Engineer: The target is a PPOX class F420-dependent oxidoreductase from Agrococcus, possibly one domain of it: MSAPSIPDEAADLLEEPNVAALATIEPDGSPQVTAVWVGRDGDTLLIPMKRHLRKTQNIRRDPRVSVLVTSRADPEHFLEVRGTVELVDDPTSSLATGLAVKYDGAPLPPDDEGHLRMIARVTPTRVRVG
The starting binder, which serves as the first template: SFDEFEELLESDNPATQPLRQQLAELLIEYQRADEEGDEEAKKKFLRQFNAALEEFMALARRMAE

Backbone model:
């Protein structure tokens, strides 16, 4: 069985610097929504985060997430991904630096936060496109 | 600062709590409408969610100044 794929009609949403909403599961089961940068690796989504953040701790406890990306140019055009997260360390800050080029037009300034940085890899279980 | 902004998006601060609760509720309603196949409600909740998200980020950014 393969996971759902991200349709080609949604590719622009992930290429363009649209800020994504990420919903993680709080201890009481309710969603906690925050804004994140998002990239992709094939049919998975990549989200940079730091290990101490509330979203990261929620994911450690319950890896189910929803990610919503809406086009700034066309609010009827969107991608919603429900999936599960694998967290991996990113000590060279490679994802955050690459996404800073996408979102800010320049790589991150050097810092000493690599030890905090992680990649959240989202494997889709459901995909919706509008 | 950027660190403050990121932390404010997640905090239990009373100033952001109504928007955080609204976002959670709108996501639930969007997903319910999606499961029911109610495309009109789904689009309505998505528009409301995106508007609330913009307000939330703007508020958190101002508080982080």
């Amino acid at each position: 069985m393969s996971a759902p794929s991200i349709p080609d009609e949604a590719a622009d949403l992930l290429e363009e610097p649209n800020v994504a909403a990420l919903a993680t599961i709080e201890p009481d089961g309710s969603p906690q929504v925050t804004a994140v940068w998002v990239g992709r690796d094939g049919d998975t989504l990549l989200i940079p985060m730091k290990r101490h953040l509330r979203k990261t701790q929620n994911i450690r406890r319950d890896p189910r997430v929803s990610v919503l990306v809406t086009s700034r140019a066309d609010p009827e055009h969107f991608l919603e991904v429900r999936g599960t997260v694998e967290l991996v360390d990113d000590p060279t800050s490679s994802l955050a630096t690459g996404l800073a080029v996408k979102y800010d037009g320049a790589p991150l300034p050097p810092d000493d936060e690599g030890h905090l940085r992680m990649i959240a890899r989202v494997t889709p279980t459901r995909v919706r496109v509008g | 600062s950027f660190d403050e902004f990121e932390e404010l998006l997640e905090s239990d601060n009373p100033a952001t709590q109504p928007l955080r609760q609204q976002l959670a509720e709108l996501l639930i309603e969007y997903q319910r409408a999606d499961e029911e196949g109610d495309e009109e409600a789904k689009k309505k909740f998505l528009r409301q969610f995106n508007a609330a998200l913009e307000e939330f980020m703007a508020l958190a950014r101002r508080m982080a100044e």
Every structure and every binding outcome discussed here is computed, not measured, so each effect is a prediction. The first design is E10Y/Q31N/L46V/F49L, with position 10 on the binder's helix 1, 31 on helix 2, and 46 and 49 on helix 3. Does it enhance binding to the target?

Analyst: No, it is predicted to reduce binding, so the template stays as it was. In the template, the binder's Glu10 side chain hydrogen-bonds to the backbone of target Arg54 and Lys55 and forms a salt bridge with Lys55. Tyr10 packs on target Pro48 instead, and the modelled pose shifts. Asn31 swaps Gln31's hydrogen bonds to target Ser66 and Glu80 for one to Arg82. Val46 keeps target Phe78 but loses Leu68, while Leu49 keeps Leu68 but loses Ala21 and Val33. Losing the acid beside two basic residues probably hurts, but the four substitutions can't be separated.

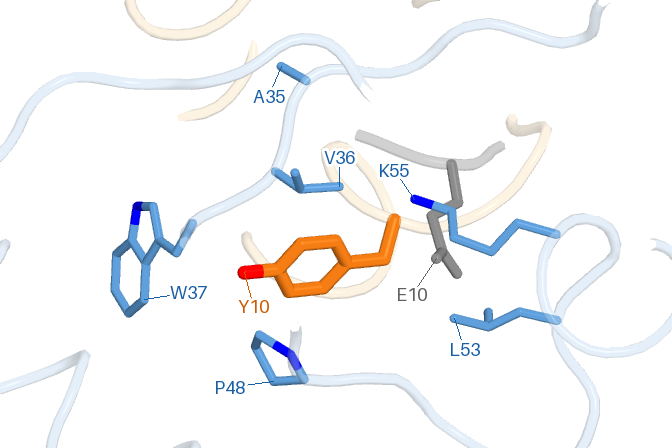
Close-up of E10Y, the old binder laid onto the new pose, with the old side chain gray, the new one orange, and target Ala35, Val36, Trp37, Pro48, Leu53 and Lys55 blue. Throughout, dashed lines are the polar contacts of just the one model drawn; only those that persist from model to model count as bonds in the text.

Engineer: Next is F2Y alone, near the start of helix 1. Does it undermine what the template already does well?

Analyst: Yes, it is predicted to undermine it badly, and the template is kept. Phe2 has no steady contact with the target, whereas Tyr2 packs on target Trp37 and Leu108. That local gain doesn't explain the large decline. Elsewhere, binder Asp3 now sits near target Asp111, an unfavourable pairing of like charges, and binder Phe49 no longer packs on target Val33. These shifts may contribute, but the cause remains unclear.

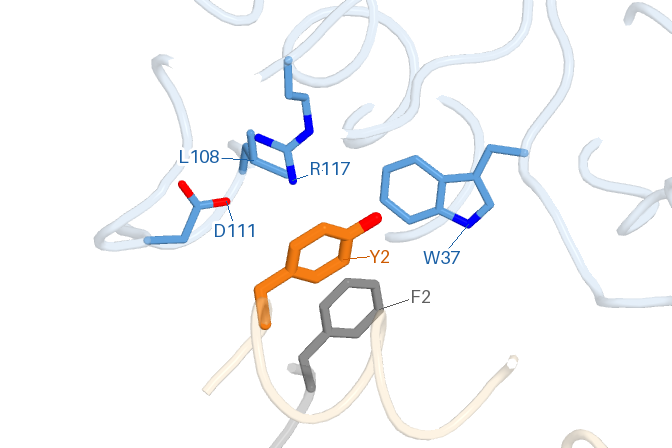
Close-up of F2Y, with target Trp37, Leu108, Asp111 and Arg117.

Engineer: Now D12Y, in the loop after helix 1. Is it predicted to strengthen or weaken binding?

Analyst: Predicted to weaken it, by a large margin, so the template doesn't change. Asp12 forms a salt bridge with target Arg54. Tyr12 still packs on that arginine but carries no negative charge to pair with it, which is a likely reason for the loss. Binder Glu10 also gives up its backbone hydrogen bond to Arg54 and its packing there.

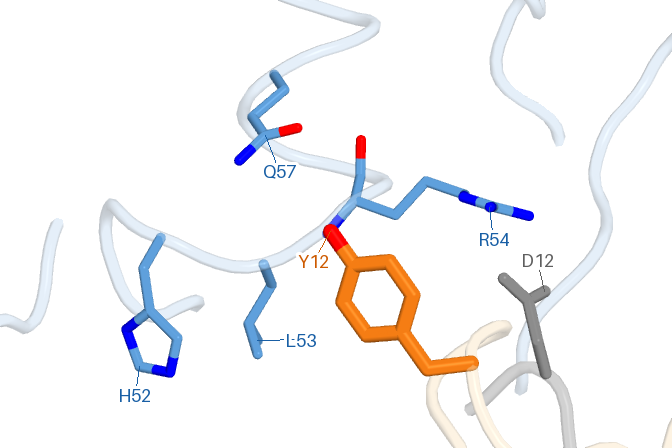
Close-up of D12Y, the old binder laid onto the new pose, with target His52, Leu53, Arg54 and Gln57.

Engineer: K42H is on helix 3. Classify its effect on binding: increased, decreased or unchanged?

Analyst: Increased, according to the prediction, and K42H becomes the new template. Lys42 sits close to target Arg128, positive beside positive. His42 packs on target Phe78 and Arg128 instead. Relieving the charge clash is a plausible reason for the gain. Binder Glu39 also gains a salt bridge with Arg128, and binder Lys43 gains one with target Glu76. These outweigh some losses in the model, including binder Tyr30's contacts with target Glu80.

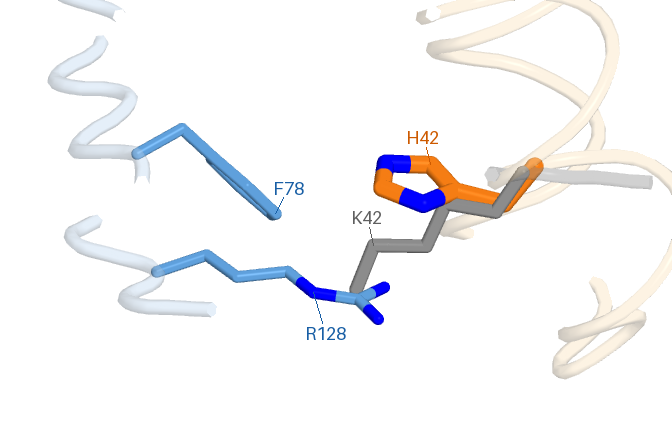
Close-up of K42H, with target Phe78 and Arg128.

Engineer: On that template, P18S changes a residue on helix 2. Should we expect the binder to improve?

Analyst: No, expect a large decline; the K42H template stands. Neither Pro18 nor Ser18 has a steady contact with the target, so no direct contact explains the result. The changes appear elsewhere: binder Asp12 loses its salt bridge with target Arg54, and binder Glu10 loses its backbone hydrogen bond to the same residue. Proline restrains the backbone more than serine does, so its role may be structural.

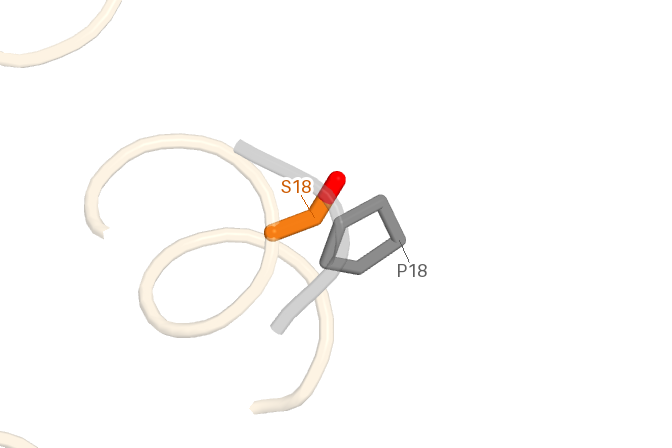
Close-up of P18S, where no target residue is close enough to be drawn.

Engineer: D12Y/L23V/E39Y/H42N touches the loop, helix 2 and two sites on helix 3. Is it a favourable change for binding the target?

Analyst: No, it is predicted to be strongly unfavourable, and the template remains in place. In the template, Asp12 pairs with target Arg54, Leu23 packs on Val33, Glu39 pairs with Arg128, and His42 packs on Phe78 and Arg128. The variant's placement on the target is too uncertain to read new contacts from. Two acids that face arginines are gone, which may matter, but the blame can't be divided.

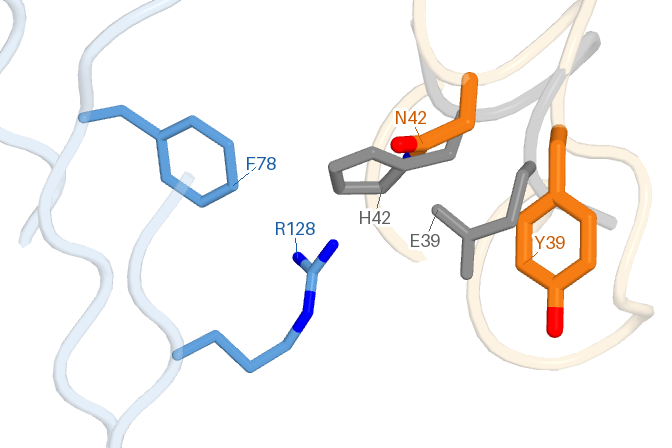
Close-up of H42N and E39Y, with target Phe78 and Arg128.

Engineer: D12W/E35T/H42A/F56M also spans the loop, helix 2 and helix 3. Does it enhance binding?

Analyst: No, it is predicted to reduce binding greatly, so the template is retained. Trp12 only grazes target Arg54, where Asp12 had a salt bridge. Thr35 gives up Glu35's salt bridge with target Arg82 for a slight touch on Arg126. Ala42 loses His42's packing on target Phe78 and Arg128. Met56 makes only light contacts, as Phe56 did. The loss of two opposite-charge pairs is a reasonable suspect, though the substitutions came together.

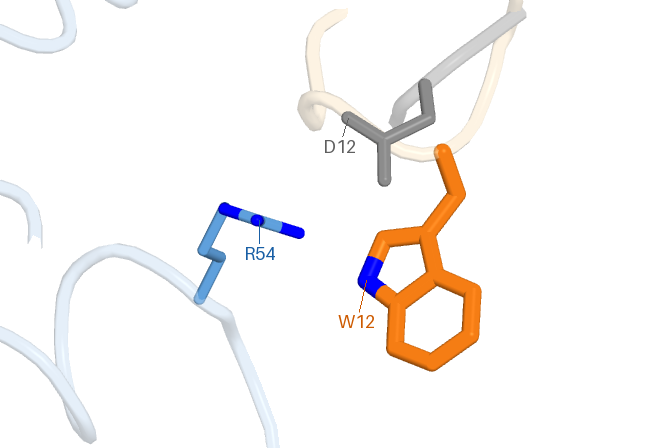
Close-up of D12W, the old binder laid onto the new pose, with target Arg54.

Engineer: F2Y/L27T/L46I/L53F has one change on helix 1, one on helix 2 and two on helix 3. Does it undermine what the template does well?

Analyst: No, it is predicted to build on it, and all four substitutions carry forward into a new template. The clearest contact change is at position 53. Leu53 lightly touches target Ala21 and Val33, while Phe53 packs on Ala20, Ala21, Val33, Thr34 and Ala35. Thr27 still packs on target Pro31, Ile46 still packs on Leu68 and Phe78, and Tyr2 has no steady contact. The larger aromatic ring at 53 may drive the gain, but no variant isolates it.

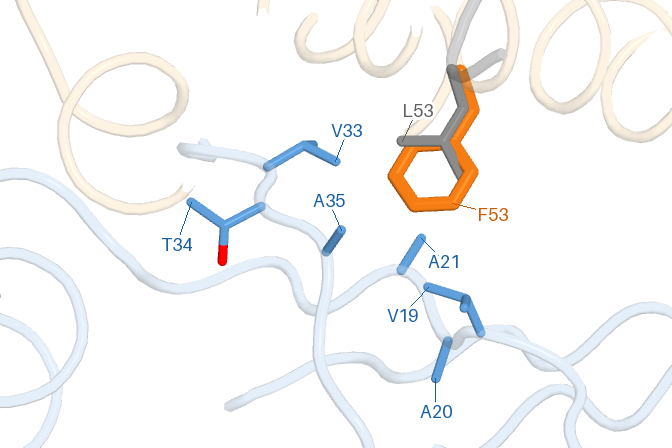
Close-up of L53F, with target Val19, Ala20, Ala21, Val33, Thr34 and Ala35.

Engineer: With that as the template, is I28L on helix 2 predicted to strengthen or weaken binding?

Analyst: Neither; predicted binding stays about the same, and the template keeps Ile28. Both side chains pack on target Pro31. Isoleucine and leucine are equally greasy and similar in size, which probably explains why the swap is tolerated.

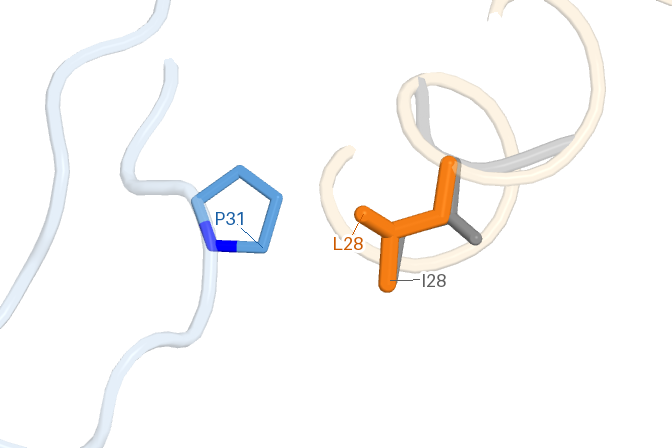
Close-up of I28L, with target Pro31.

Engineer: E10Q/T27M/Y30L/F53W covers all three helices. Would you classify its effect as increased, decreased or unchanged?

Analyst: Decreased, and by a wide predicted margin, so the template holds. Gln10 packs on target Thr34 and Lys55 but loses Glu10's salt bridge with Lys55 and its hydrogen bonds around Arg54. Met27 leaves target Pro31 for Ala23, Val33 and Ser66. Leu30 only lightly touches Leu68 and Glu80, where Tyr30 packed. Trp53 gains target Val19 but loses Val33 and Thr34. Removing the charge at position 10 may hurt, but the other three changes could share the cost.

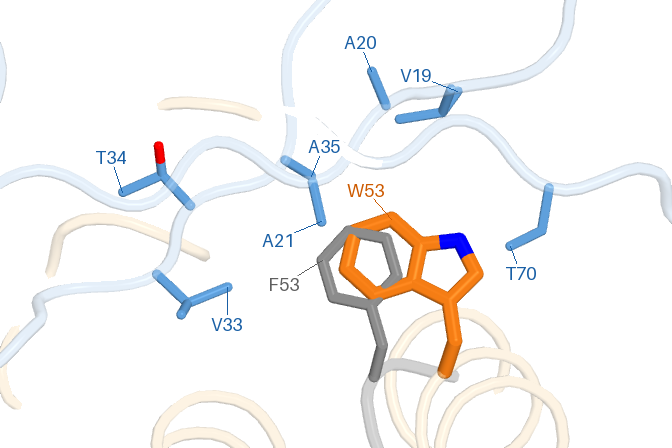
Close-up of F53W, with target Val19, Ala20, Ala21, Val33, Thr34, Ala35 and Thr70.

Engineer: L9V trims a side chain on helix 1. Should we expect an improvement?

Analyst: No, expect a decline, with the template unchanged. Leu9 packs on target Ala35, while the shorter Val9 packs on neighbouring Thr34. Binder Glu6 also loses its salt bridge with target Lys55, and binder Glu10 loses its backbone hydrogen bond to target Gln32. Valine's smaller reach may let helix 1 settle less well.

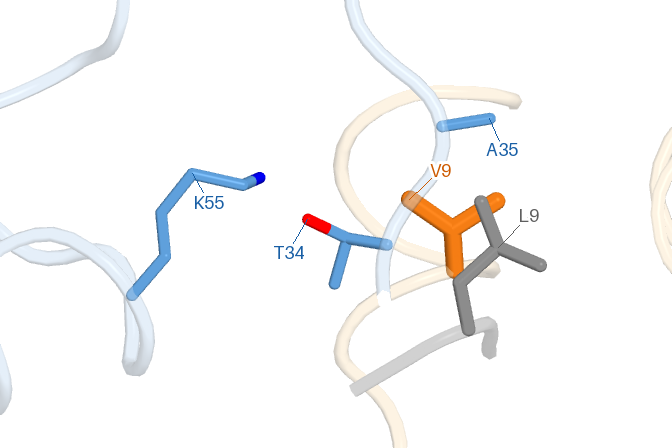
Close-up of L9V, with target Thr34, Ala35 and Lys55.

Engineer: Q31H is on helix 2. Is it a favourable change for binding?

Analyst: Neutral: the prediction is neither favourable nor harmful, and Gln31 stays in the template. Both side chains hydrogen-bond to target Ser66 and pack on target Arg82. Histidine, also polar, appears able to do the same work here.

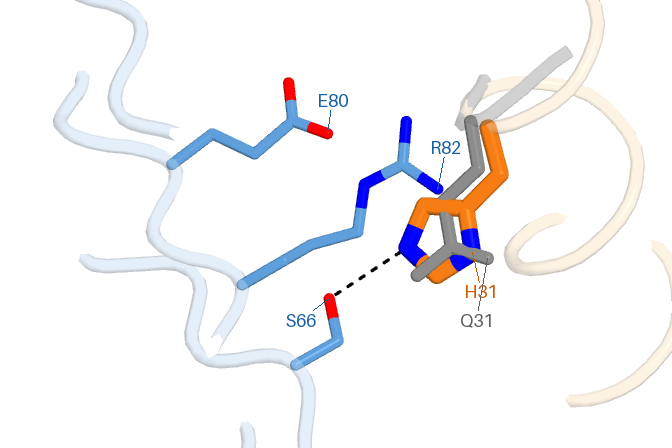
Close-up of Q31H, with target Ser66, Glu80 and Arg82.

Engineer: I46E puts an acid on helix 3. Does it enhance binding?

Analyst: No, it is predicted to reduce binding, and the template keeps Ile46. Ile46 packs on target Leu68 and Phe78, whereas Glu46 keeps only Phe78. A charged group is a poor match for these greasy side chains, the likely reason for the loss. New contacts elsewhere, such as a salt bridge between binder Lys43 and target Glu76, don't make up for it in the prediction.

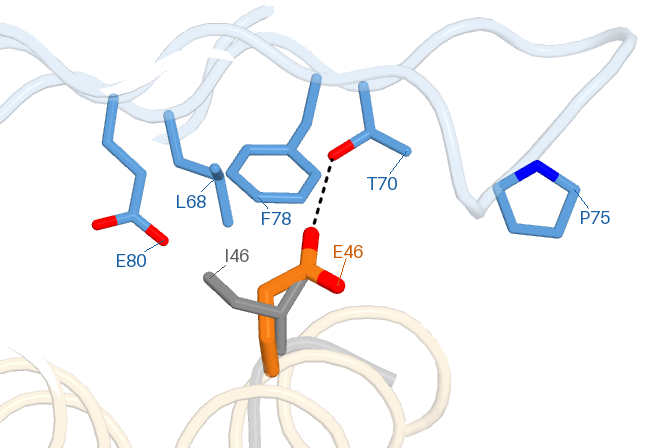
Close-up of I46E, with target Leu68, Thr70, Pro75, Phe78 and Glu80.

Engineer: H42S revisits helix 3. Does it undermine what the template does well?

Analyst: No, it is predicted to keep pace, and His42 remains in the template. His42 packs on target Phe78 and Arg128 and hydrogen-bonds to Glu80 and Arg128. Ser42 keeps only the hydrogen bond to Arg128, while binder Lys43 picks up packing on Phe78. Like histidine, serine avoids lysine's full positive charge beside Arg128, which may matter more here than the ring.

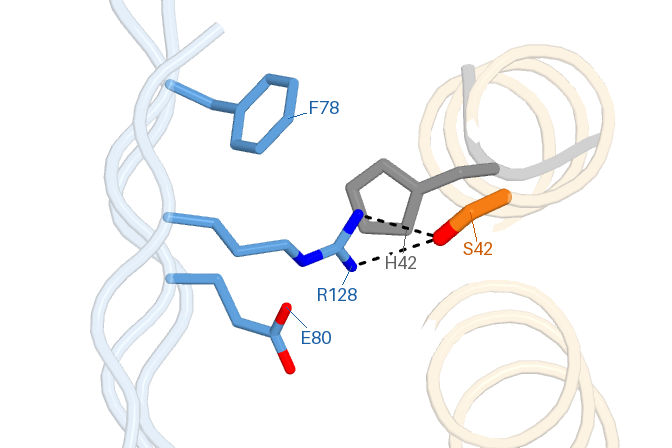
Close-up of H42S, with target Phe78, Glu80 and Arg128.

Engineer: D3E/L9E/I28E/N50V changes two sites on helix 1 and one on each of the others. Stronger or weaker binding?

Analyst: Predicted to be weaker, so the template stands. Glu3 keeps Asp3's salt bridge with target Lys50 and adds one with Arg117, but sits near target Asp111 and Glu113, both acids. Glu9 packs on target Thr34 and Ala35, and its side chain hydrogen-bonds to Ala35's backbone. Glu28 still packs on target Pro31. Val50 packs on target Thr70 but loses Asn50's hydrogen bond, which valine's side chain cannot form. That may contribute, but the design doesn't isolate it.

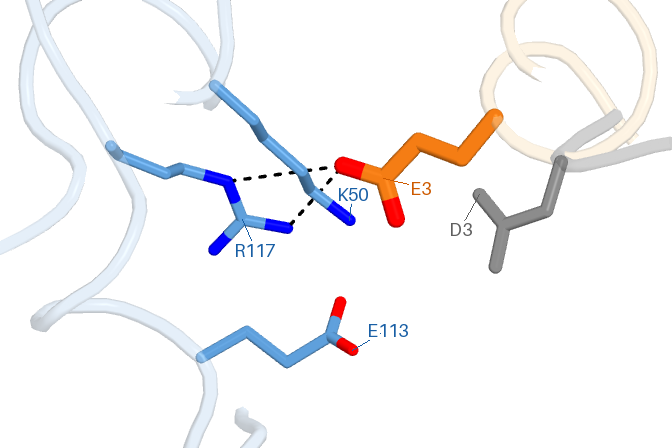
Close-up of D3E, with target Lys50, Glu113 and Arg117.

Engineer: L9K/E10R/D34V/F49I also reaches all three helices. Increased, decreased or unchanged?

Analyst: Decreased, with a large predicted loss, and the template is kept. In the template, Leu9 packs on target Ala35, Glu10 pairs with Lys55, Asp34 forms salt bridges with Arg82, Arg126 and Arg128, and Phe49 packs on Ala21, Val33 and Leu68. The variant can't be placed reliably, so its own contacts are unknown. Swapping acids for a base and a neutral residue beside so many positive charges is a probable problem, though not a proven cause.

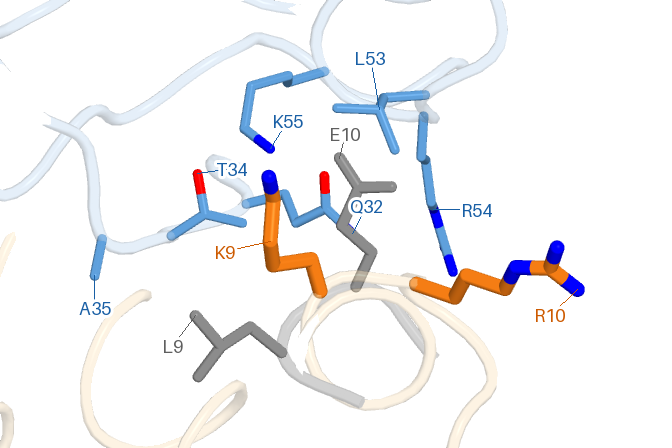
Close-up of E10R and L9K, the variant laid onto the earlier design's pose, with target Gln32, Thr34, Ala35, Leu53, Arg54 and Lys55.

Engineer: E6K reverses a charge on helix 1. Should we expect the binder to improve?

Analyst: No, expect a decline; Glu6 stays in the template. Glu6 packs on target Leu53 and forms a salt bridge with target Lys55. Lys6 has no steady contact, plausibly because two positive charges repel. Binder Asp3 also loses its salt bridge with target Lys50.

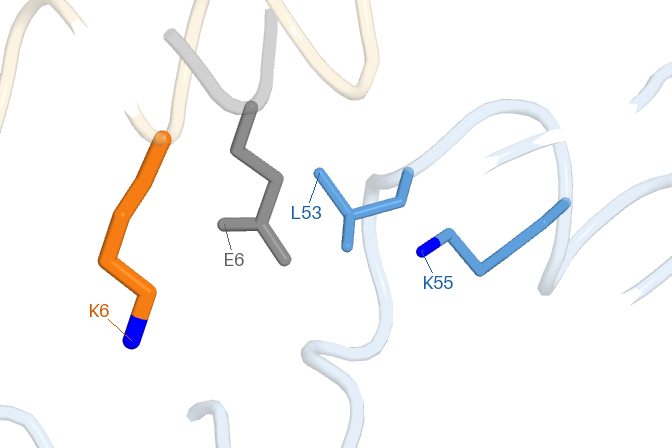
Close-up of E6K, with target Leu53 and Lys55.

Engineer: D12A/L23I/H42L/F49M combines the loop, helix 2 and two helix 3 sites. Is it favourable?

Analyst: No, it is predicted to be strongly unfavourable, and the template doesn't move. It puts at risk Asp12's salt bridge with target Arg54, Leu23's packing on Val33, His42's contacts with Phe78, Glu80 and Arg128, and Phe49's packing on Ala21, Val33 and Leu68. No dependable placement emerges for the variant, so its new contacts can't be described. Alanine cannot replace Asp12's charge, one possible reason among several.

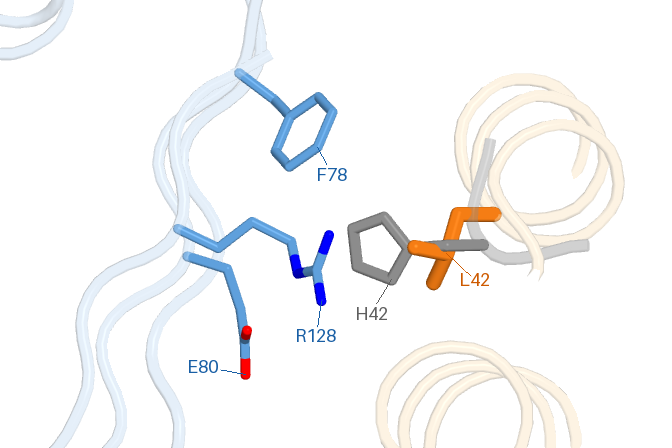
Close-up of H42L, with target Phe78, Glu80 and Arg128.

Engineer: A24K/E39G/N50L/F56S has one change on helix 2 and three on helix 3. Does it enhance binding?

Analyst: No, it is predicted to reduce binding greatly, so the template is unchanged. Lys24 keeps Ala24's packing on target Pro31 and adds hydrogen bonds to Ser30 and to Pro31's backbone. Gly39 and Ser56 lose the light touches of Glu39 on target Arg128 and Phe56 on Val33. Leu50 still packs on target Thr70 but, lacking a polar side chain, loses Asn50's hydrogen bond. Binder Leu9 and Glu10 also lose contacts. Which substitution does the damage is unresolved.

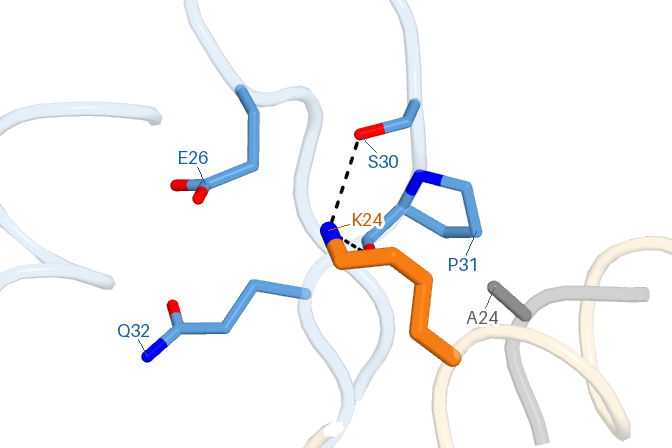
Close-up of A24K, with target Glu26, Ser30, Pro31 and Gln32.

Engineer: Which design is the overall best, and what does this target want from a binder?

Analyst: The best is the template formed by K42H followed by F2Y/L27T/L46I/L53F, predicted to bind better than the starting design: SYDEFEELLESDNPATQPLRQQLAELTIEYQRADEEGDEEAHKKFIRQFNAAFEEFMALARRMAE

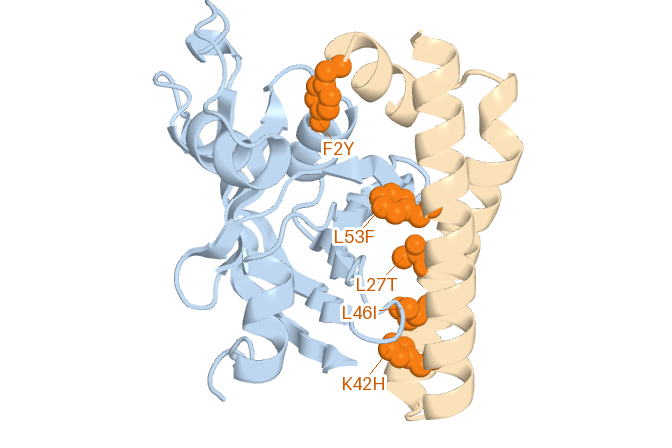
The whole final complex, target pale blue and binder pale orange, with the side chains that differ from the start shown as orange spheres.

Engineer: What should carry over to a new design?

Analyst: The predictions favor acids facing the target's basic residues. Asp12 opposite Arg54 and Glu6 opposite Lys55 have the clearest support, since D12Y and E6K each fail alone. Glu10 near Arg54 and Lys55, and Asp34 and Glu35 near Arg82, Arg126 and Arg128, look similar, but were replaced only in groups.

Greasy side chains suit the target's strands. Leu9 is favored over valine, and position 46 wants an aliphatic residue against Leu68 and Phe78, not an acid. Phe53 reaches across Ala20 to Ala21 and Val33 to Ala35, though its benefit was never isolated. Phe49 is worth keeping: leucine, isoleucine and methionine there all appear in losing groups. Position 28 accepts isoleucine or leucine against Pro31.

Polar side chains fit in between. Position 31 accepts glutamine or histidine near Ser66 and Arg82, and Asn50 supplies a hydrogen bond to Thr70 that valine and leucine lose. At position 42, avoid lysine beside Arg128; histidine and serine are predicted to do equally well.

Two cautions remain. Pro18 matters in the predictions despite touching nothing, so a residue without contacts isn't automatically free to change. And F2Y is harmful alone on the starting design yet present in the improved group, so a substitution's effect can depend on its background.